Sequence changes in an antibody Fv at a helical, partly acidic surface of a DUF2267 domain-containing protein

The surface considered here sets an awkward chemical problem. Its helices present small alanine side chains, which offer a binder little to grip, interspersed with aspartates and glutamates that favor positive charge and hydrogen bonding. An arginine and several polar side chains lie toward one side. A binder therefore has to place nonpolar groups closely against the alanines while satisfying the charged groups around them. The target is a DUF2267 domain-containing protein from Nostocales, and the binder is an antibody Fv with a heavy chain (HC) and a light chain (LC). All structures and effects described are computed, and none has been tested by experiment.

Target: MEYEQFLDAASQLPFIPDRETADAAVKAVLGILASKLDEEQAHQLTDNLPEPLNYQRLHSHQARKLPISADEYIAVICEQFKLDDIQASELIQETLRVTKEAVKDKIQELTSRLPADWSALIEAA

Starting Fv: VH: EVQLVESGGGLVKPGGSLKLSCTASGFTFSDYLFSWVRQTPEKRLEWVAFISQEGRVKYYPDTVKGRFTISRDNAENTLYLQMSSLKSEDTAIYYCARYEGSSLLYWGLGTTLTVSS VL: DIQMTQSPSSLSASLGGRVTITCKASQDINDQLAWYQHKPGKGPRLLIHYADELQPGIPSRFSGSGSGRDYSFSISNLEPEDVATYYCLQEDGLLSFGAGTKLELK

Structure prediction before any mutation:
Amino acid sequence: MEYEQFLDAASQLPFIPDRETADAAVKAVLGILASKLDEEQAHQLTDNLPEPLNYQRLHSHQARKLPISADEYIAVICEQFKLDDIQASELIQETLRVTKEAVKDKIQELTSRLPADWSALIEAA
Amino acid sequence: EVQLVESGGGLVKPGGSLKLSCTASGFTFSDYLFSWVRQTPEKRLEWVAFISQEGRVKYYPDTVKGRFTISRDNAENTLYLQMSSLKSEDTAIYYCARYEGSSLLYWGLGTTLTVSS
Amino acid sequence: DIQMTQSPSSLSASLGGRVTITCKASQDINDQLAWYQHKPGKGPRLLIHYADELQPGIPSRFSGSGSGRDYSFSISNLEPEDVATYYCLQEDGLLSFGAGTKLELK
Repeated sequence: MEYEQFLDAASQLPFIPDRETADAAVKAVLGILASKLDEEQAHQLTDNLPEPLNYQRLHSHQARKLPISADEYIAVICEQFKLDDIQASELIQETLRVTKEAVKDKIQELTSRLPADWSALIEAA
Repeated sequence: EVQLVESGGGLVKPGGSLKLSCTASGFTFSDYLFSWVRQTPEKRLEWVAFISQEGRVKYYPDTVKGRFTISRDNAENTLYLQMSSLKSEDTAIYYCARYEGSSLLYWGLGTTLTVSS
Repeated sequence: DIQMTQSPSSLSASLGGRVTITCKASQDINDQLAWYQHKPGKGPRLLIHYADELQPGIPSRFSGSGSGRDYSFSISNLEPEDVATYYCLQEDGLLSFGAGTKLELK
């Protein structure tokens, strides 16, 4: 799985204007997900992701101070990228879809440790 | 004591619309996730909608997507299911259910929708 | 979509007996499986969650087991109150129910 596939998926959204925004968006979406996970699960996630989506970048930067519900996930993305709820949800879903392709069978372990709102959001992607 | 009370069921012709309500008491409504689940005349249980605490996360199976809309009013402690373009296969007893962790622990008694010409 | 194959569709058993119901998932659901009891005129009652964890207040004659894709539910020492329809439910993300098992006493 190449990082370009993550950027391609985000860039297909009409409200993502350029590749630089797609890069920032993918990192924000996955950074919050990674910080929802414990240290072991965050490594399981990032070990299957391409550079620059590594543990140090994703786990250390975003989530220590952010709300942890799926509603707040969407709200943070809305605020950071000036999107409405539908747009933020689409961005999250496209990024998670590609993430699920990269992580494959290990997604089950990630889902099992998340509250129902997070696991539903990931499963639906 | 946790209580969920569904209402608004009835008889509707195919193509019609109906809005179900679920009034909650005995807990802080805005803290919880909900689903609507229905039981068909064949006694199958089918999940039909999911909603998060603030309503930003909503999901539906393909069988009802585009026809059903789940919503909530946290100020009125009420969950809703707006149904449109109703079909005979939507005939069922509809339950609202509250999550406890990952599981649906608390259920109402249901309200019956019959779609018949 | 995760599909749940529940069997049998119906059971007839004697008072004091034992029955076993199975559910197979179309993929590994990591023990995210619940068992429900449903009687007419009432809401479904959660008996077991996370494959084998009995809900508080549920008699120990109800039990669950399994892992991966294969799960079982058993009732021992059957009582008249156990006449109901039983469902498995996978909770690994979006919900999928088994088709149900109607239990009757002989």

Residues are numbered sequentially along each chain, not by an antibody scheme. Each variant is compared with the baseline, the best design so far, which is at first the starting Fv.

1. The first variant has aspartate in place of HC Leu33, in CDR-H1. Predicted binding is greatly reduced, and the baseline is retained. In the baseline, Leu33 lies against target Ala116 and Asp117. With aspartate the model finds no placement it trusts, so the new contacts are unknown and the cause remains open.

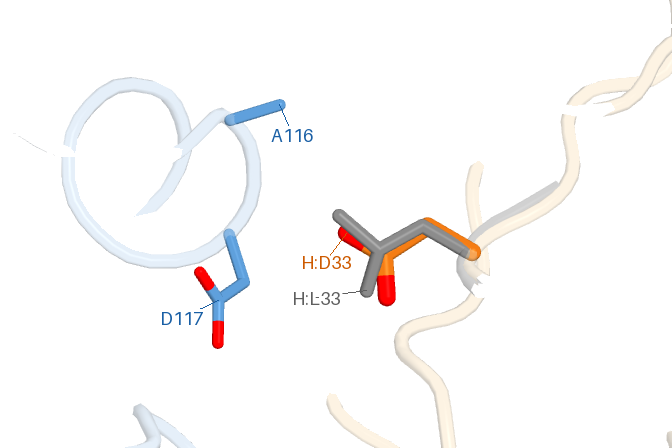
Aspartate in place of HC Leu33 (orange; old side chain gray), laid onto the earlier pose beside target Ala116 and Asp117 (blue). The close-ups each come from a single predicted structure, whose polar contacts are dashed; only those that persist from model to model count as bonds in the text.

2. Tyrosine in place of HC Arg56, in CDR-H2, is the next replacement. It is predicted to impair binding severely, and Arg56 stays. That arginine forms a salt bridge with target Asp85, contacts Asp71 and Ile74, and hydrogen-bonds to Asp71 through its own backbone. Tyrosine carries no positive charge to answer the two aspartates, which probably contributes to the loss of a reliable pose.

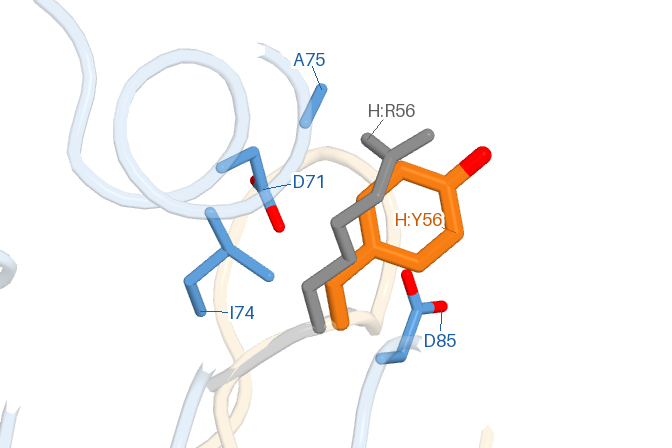
Tyrosine in place of HC Arg56, laid onto the earlier pose, with target Asp71, Ile74, Ala75 and Asp85.

3. In this variant tyrosine takes the place of HC Phe50, also in CDR-H2. The predicted effect is strongly negative, so phenylalanine is kept. Phe50 sits against target Ala116, Asp117 and Ala120. The replacement retains the aromatic ring but adds a hydroxyl, and this extra polar group may be poorly accommodated beside the alanines. The interface is no longer modelled with confidence.

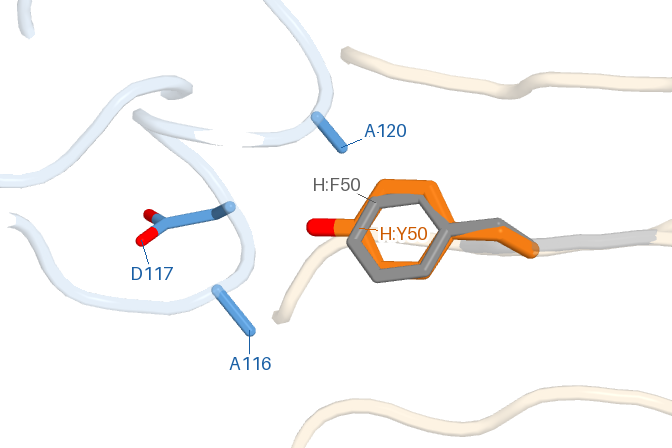
Tyrosine in place of HC Phe50, laid onto the earlier pose, with target Ala116, Asp117 and Ala120.

4. Position 56 of the heavy chain is varied again, with histidine in place of Arg56. Predicted binding is greatly reduced, and the baseline does not change. The same contacts are at stake: the salt bridge with target Asp85 and the packing on Asp71, Ile74 and Asp85. Histidine is shorter than arginine and mostly uncharged at neutral pH, so it is likely a weak substitute. As with tyrosine, no dependable pose results.

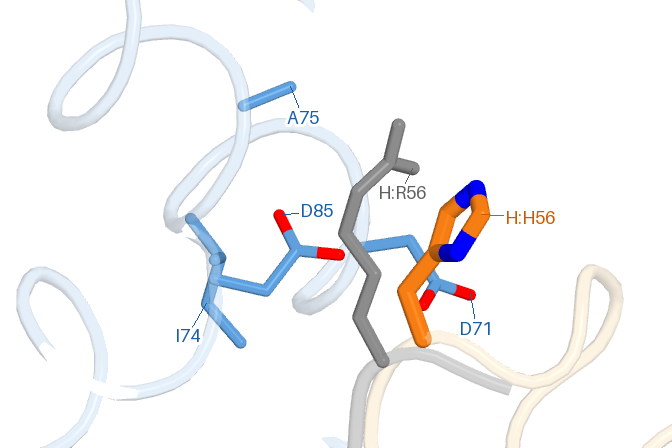
Histidine in place of HC Arg56, laid onto the earlier pose, with target Asp71, Ile74, Ala75 and Asp85.

5. On the light chain, histidine in place of Leu94, in CDR-L3, is examined. This is predicted to impair binding by a large margin, and the leucine remains. Leu94 covers target Ala120, Glu123 and Ala124. A plausible reason is that the polar histidine ring suits the two alanines less well than a nonpolar side chain. The model offers no trustworthy arrangement for the variant.

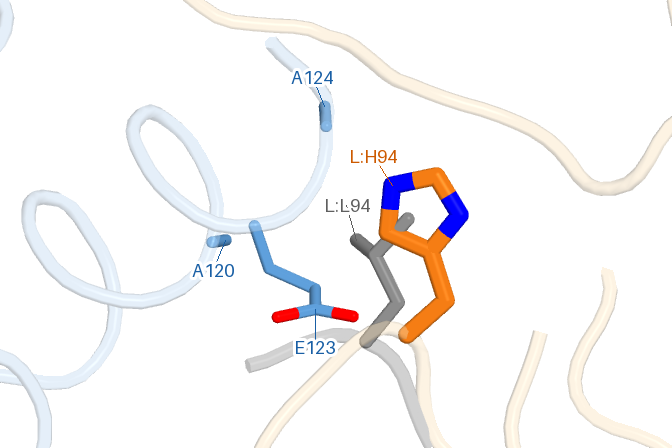
Histidine in place of LC Leu94, laid onto the earlier pose, with target Ala120, Glu123 and Ala124.

6. The neighboring residue is replaced next, with serine in place of LC Gly93. Predicted binding is essentially unchanged, and the baseline keeps its glycine. Gly93 makes only slight contact with target Ser119, Ala120 and Glu123, whereas Ser93 hydrogen-bonds to Glu123. Elsewhere, HC Arg56 gains a salt bridge with Asp71 and HC Val57 reaches Ala120 and Leu121, while HC Leu33 loses Ala116 and HC Tyr59 loses Leu121. These gains and losses may roughly cancel.

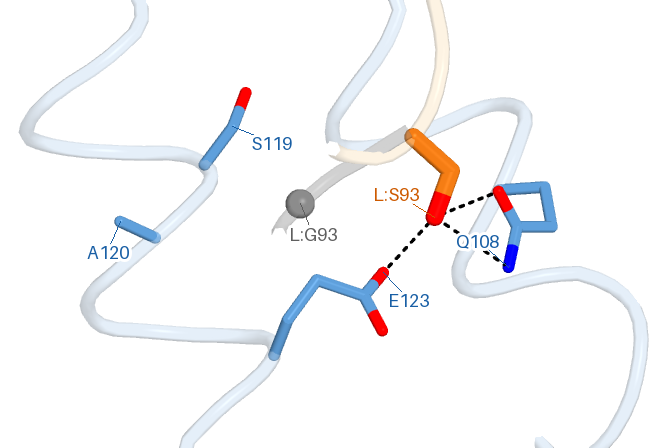
Serine in place of LC Gly93, with target Gln108, Ser119, Ala120 and Glu123.

7. Aspartate in place of HC Glu54, in CDR-H2, preserves the charge and shortens the side chain. The predicted effect is strongly negative, and glutamate is retained. Glu54 packs against target Asp71 and hydrogen-bonds to it through its backbone. Since the charge is the same, the lost length is the likelier problem, although without a confident pose this cannot be checked.

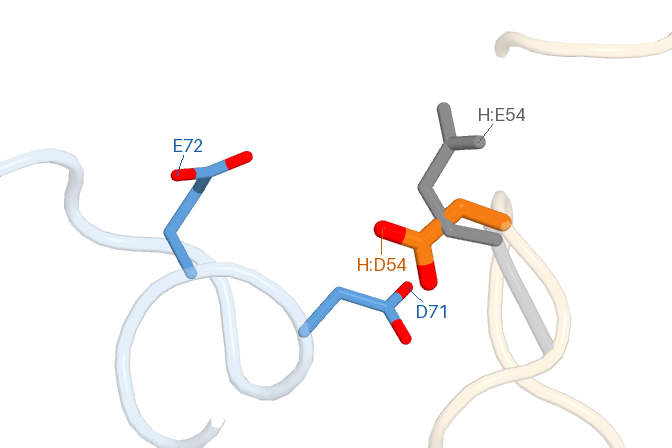
Aspartate in place of HC Glu54, laid onto the earlier pose, with target Asp71 and Glu72.

8. HC Leu33 is revisited, now with arginine in its place. Predicted binding again falls sharply, and leucine stays. An arginine could in principle attract target Asp117, which Leu33 touches along with Ala116. Its greater bulk may be what the site cannot accept, but the modelled interface is too uncertain to show how it would sit.

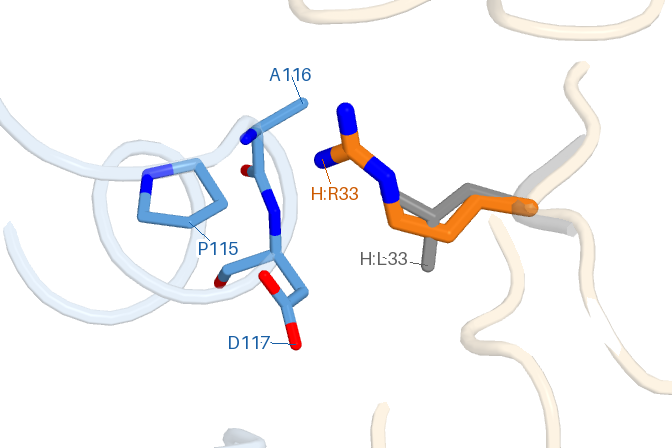
Arginine in place of HC Leu33, laid onto the earlier pose, with target Pro115, Ala116 and Asp117.

9. The next variant carries leucine in place of LC Asp92, in CDR-L3. Predicted binding is improved, and Leu92 becomes part of the baseline. Asp92 has only marginal contact with target Gln108, Thr111 and Glu123, while Leu92 packs against Gln108. HC Phe50 loses its contact with Ala120 in the same model. Removing a negative charge from the vicinity of Glu123 may account for part of the gain.

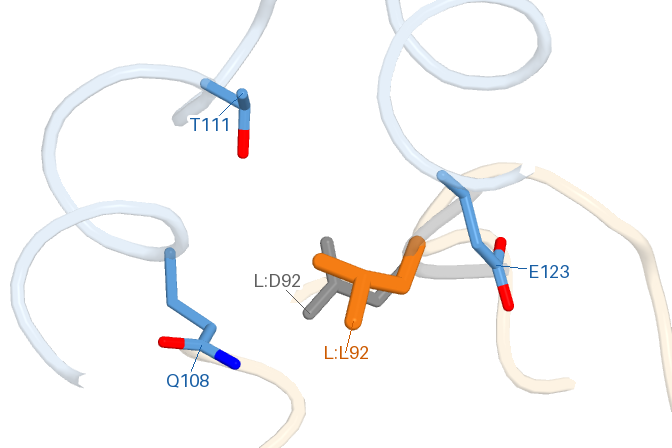
Leucine in place of LC Asp92, with target Gln108, Thr111 and Glu123.

10. With Leu92 in place, leucine also replaces LC Gln32, in CDR-L1. Predicted binding is reduced, clearly but not drastically, so Gln32 is kept. The glutamine only grazes target Thr111, Ser112 and Arg113, and the leucine packs on Ser112. However, the salt bridge between LC Glu53 and target Arg113 disappears, and HC Glu54 now lies close to the like-charged Asp71. The lost salt bridge is a reasonable explanation.

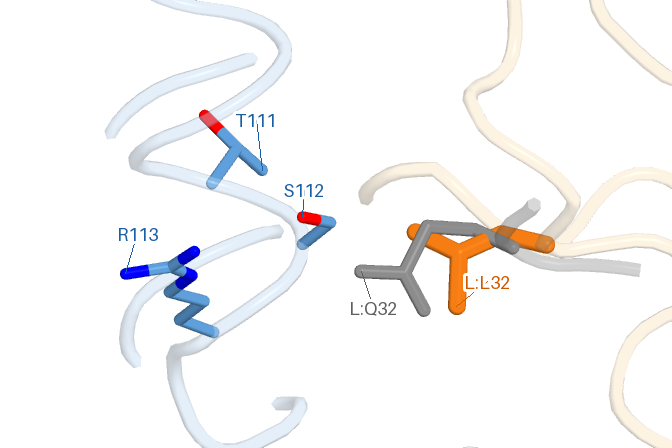
Leucine in place of LC Gln32, with target Thr111, Ser112 and Arg113.

11. Aspartate in place of HC Leu33 is tried a second time, now alongside LC Leu92. Predicted binding is improved, and Asp33 joins Leu92 in the baseline. Asp33 hydrogen-bonds to the backbone of target Asp117 and packs on that residue, though the two negative charges lie close together. The contact with Ala116 is gone, and HC Phe50 regains Ala120. The hydrogen bond may outweigh the repulsion, but the contacts do not show why the same replacement fares so differently beside LC Asp92.

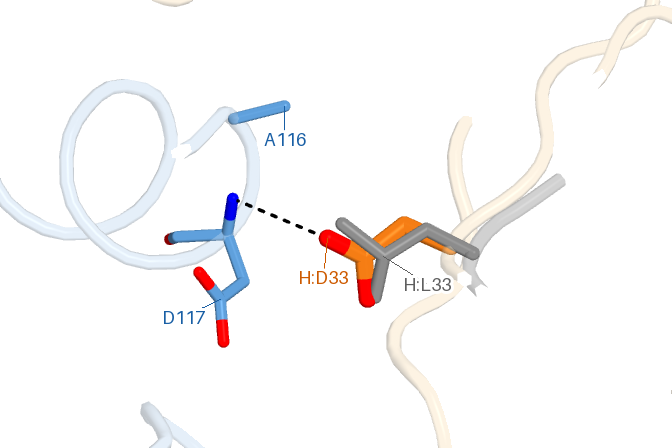
Aspartate in place of HC Leu33, with target Ala116 and Asp117.

12. Serine in place of HC Gln53, in CDR-H2, follows. It is predicted to impair binding severely, and the baseline holds. The listed contact of Gln53 is a hydrogen bond from its backbone to target Asp71, which a serine backbone could also form. The contacts therefore do not explain the result, and the variant has no reliable pose to consult.

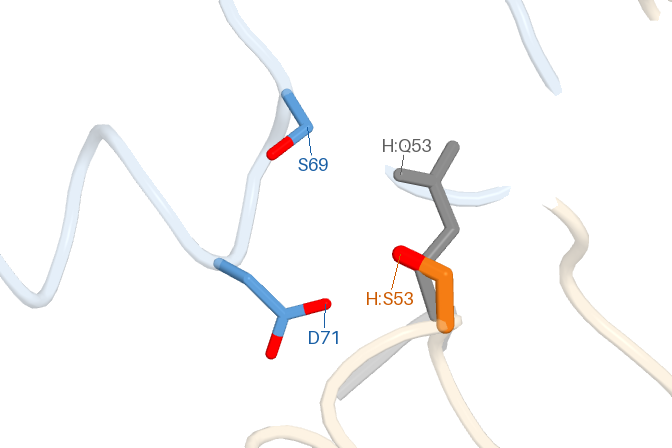
Serine in place of HC Gln53, laid onto the earlier pose, with target Ser69 and Asp71.

13. Beside it, arginine in place of HC Ser52 is considered. The predicted effect is strongly negative, and serine remains. Ser52 hydrogen-bonds to target Asp71. Arginine has the opposite charge to that aspartate, so size is the more plausible obstacle. No confident interface emerges.

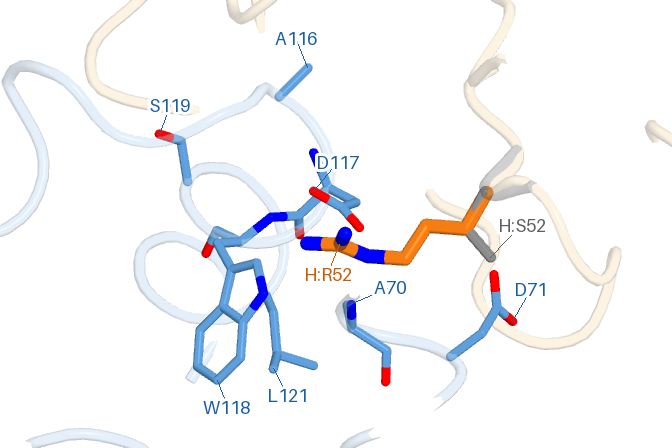
Arginine in place of HC Ser52, laid onto the earlier pose, with target Ala70, Asp71, Ala116, Asp117, Trp118, Ser119 and Leu121.

14. Aspartate in place of HC Tyr59, at the far end of CDR-H2, is evaluated next. Predicted binding is greatly reduced, and Tyr59 is retained. The tyrosine packs on target Ala120, Leu121 and Ala124. A small, negatively charged side chain is probably a poor replacement for an aromatic ring on this largely nonpolar patch, and the predicted pose is not dependable.

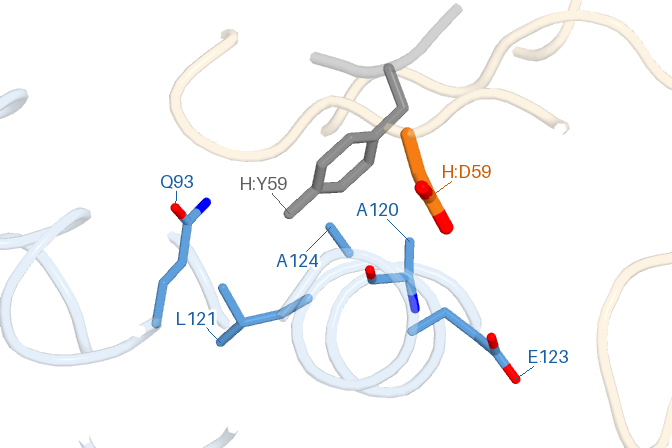
Aspartate in place of HC Tyr59, with target Gln93, Ala120, Leu121, Glu123 and Ala124.

15. Finally, phenylalanine takes the place of LC Tyr50, in CDR-L2. Predicted binding drops markedly, and tyrosine stays. Both side chains pack on target Arg113, and only the hydroxyl is lost. The contacts offer no explanation for so large an effect.

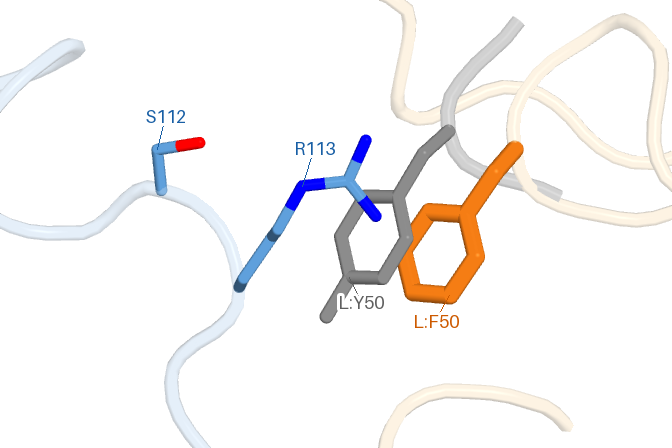
Phenylalanine in place of LC Tyr50, with target Ser112 and Arg113.

The best design is thus the starting Fv with two replacements, leucine in place of LC Asp92 and aspartate in place of HC Leu33. Its predicted binding is far better than that of the starting Fv, and its interface is modelled with confidence.

Final Fv: VH: EVQLVESGGGLVKPGGSLKLSCTASGFTFSDYDFSWVRQTPEKRLEWVAFISQEGRVKYYPDTVKGRFTISRDNAENTLYLQMSSLKSEDTAIYYCARYEGSSLLYWGLGTTLTVSS VL: DIQMTQSPSSLSASLGGRVTITCKASQDINDQLAWYQHKPGKGPRLLIHYADELQPGIPSRFSGSGSGRDYSFSISNLEPEDVATYYCLQELGLLSFGAGTKLELK

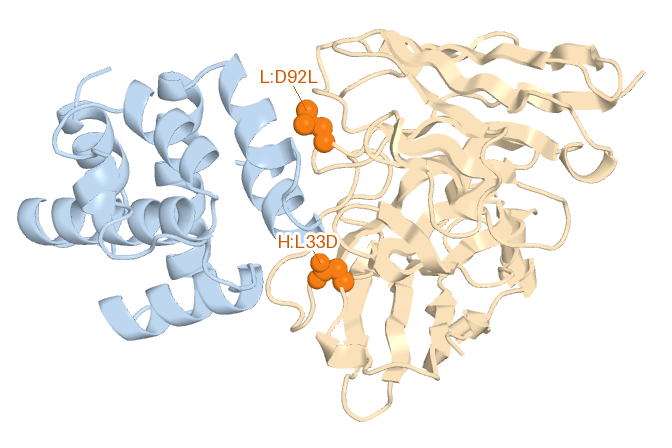
The whole final complex, with the target in pale blue, the binder in pale orange and the side chains that differ from the starting Fv as orange spheres.

What this target wants from a binder, as far as the predictions go, is a CDR-H2 that combines charge with close nonpolar packing. At HC position 56 they favor arginine, facing Asp71 and Asp85, over tyrosine or histidine. Near the alanines they favor phenylalanine at HC 50, tyrosine at HC 59 and leucine at LC 94, so added polarity or charge there is best avoided. Around Asp71, the small serine at HC 52 is preferred to arginine, and glutamate at HC 54 to the shorter aspartate. Glutamine at HC 53 and tyrosine at LC 50 are also preferred, for reasons the contacts leave unclear.

On the light chain, leucine suits position 92 beside Gln108, glutamine is preferred at 32, and 93 tolerates glycine or serine. HC position 33 calls for the most caution: aspartate is favored only together with LC Leu92, and arginine was tried only without it. A replacement rejected in one context may therefore merit another trial after the baseline changes.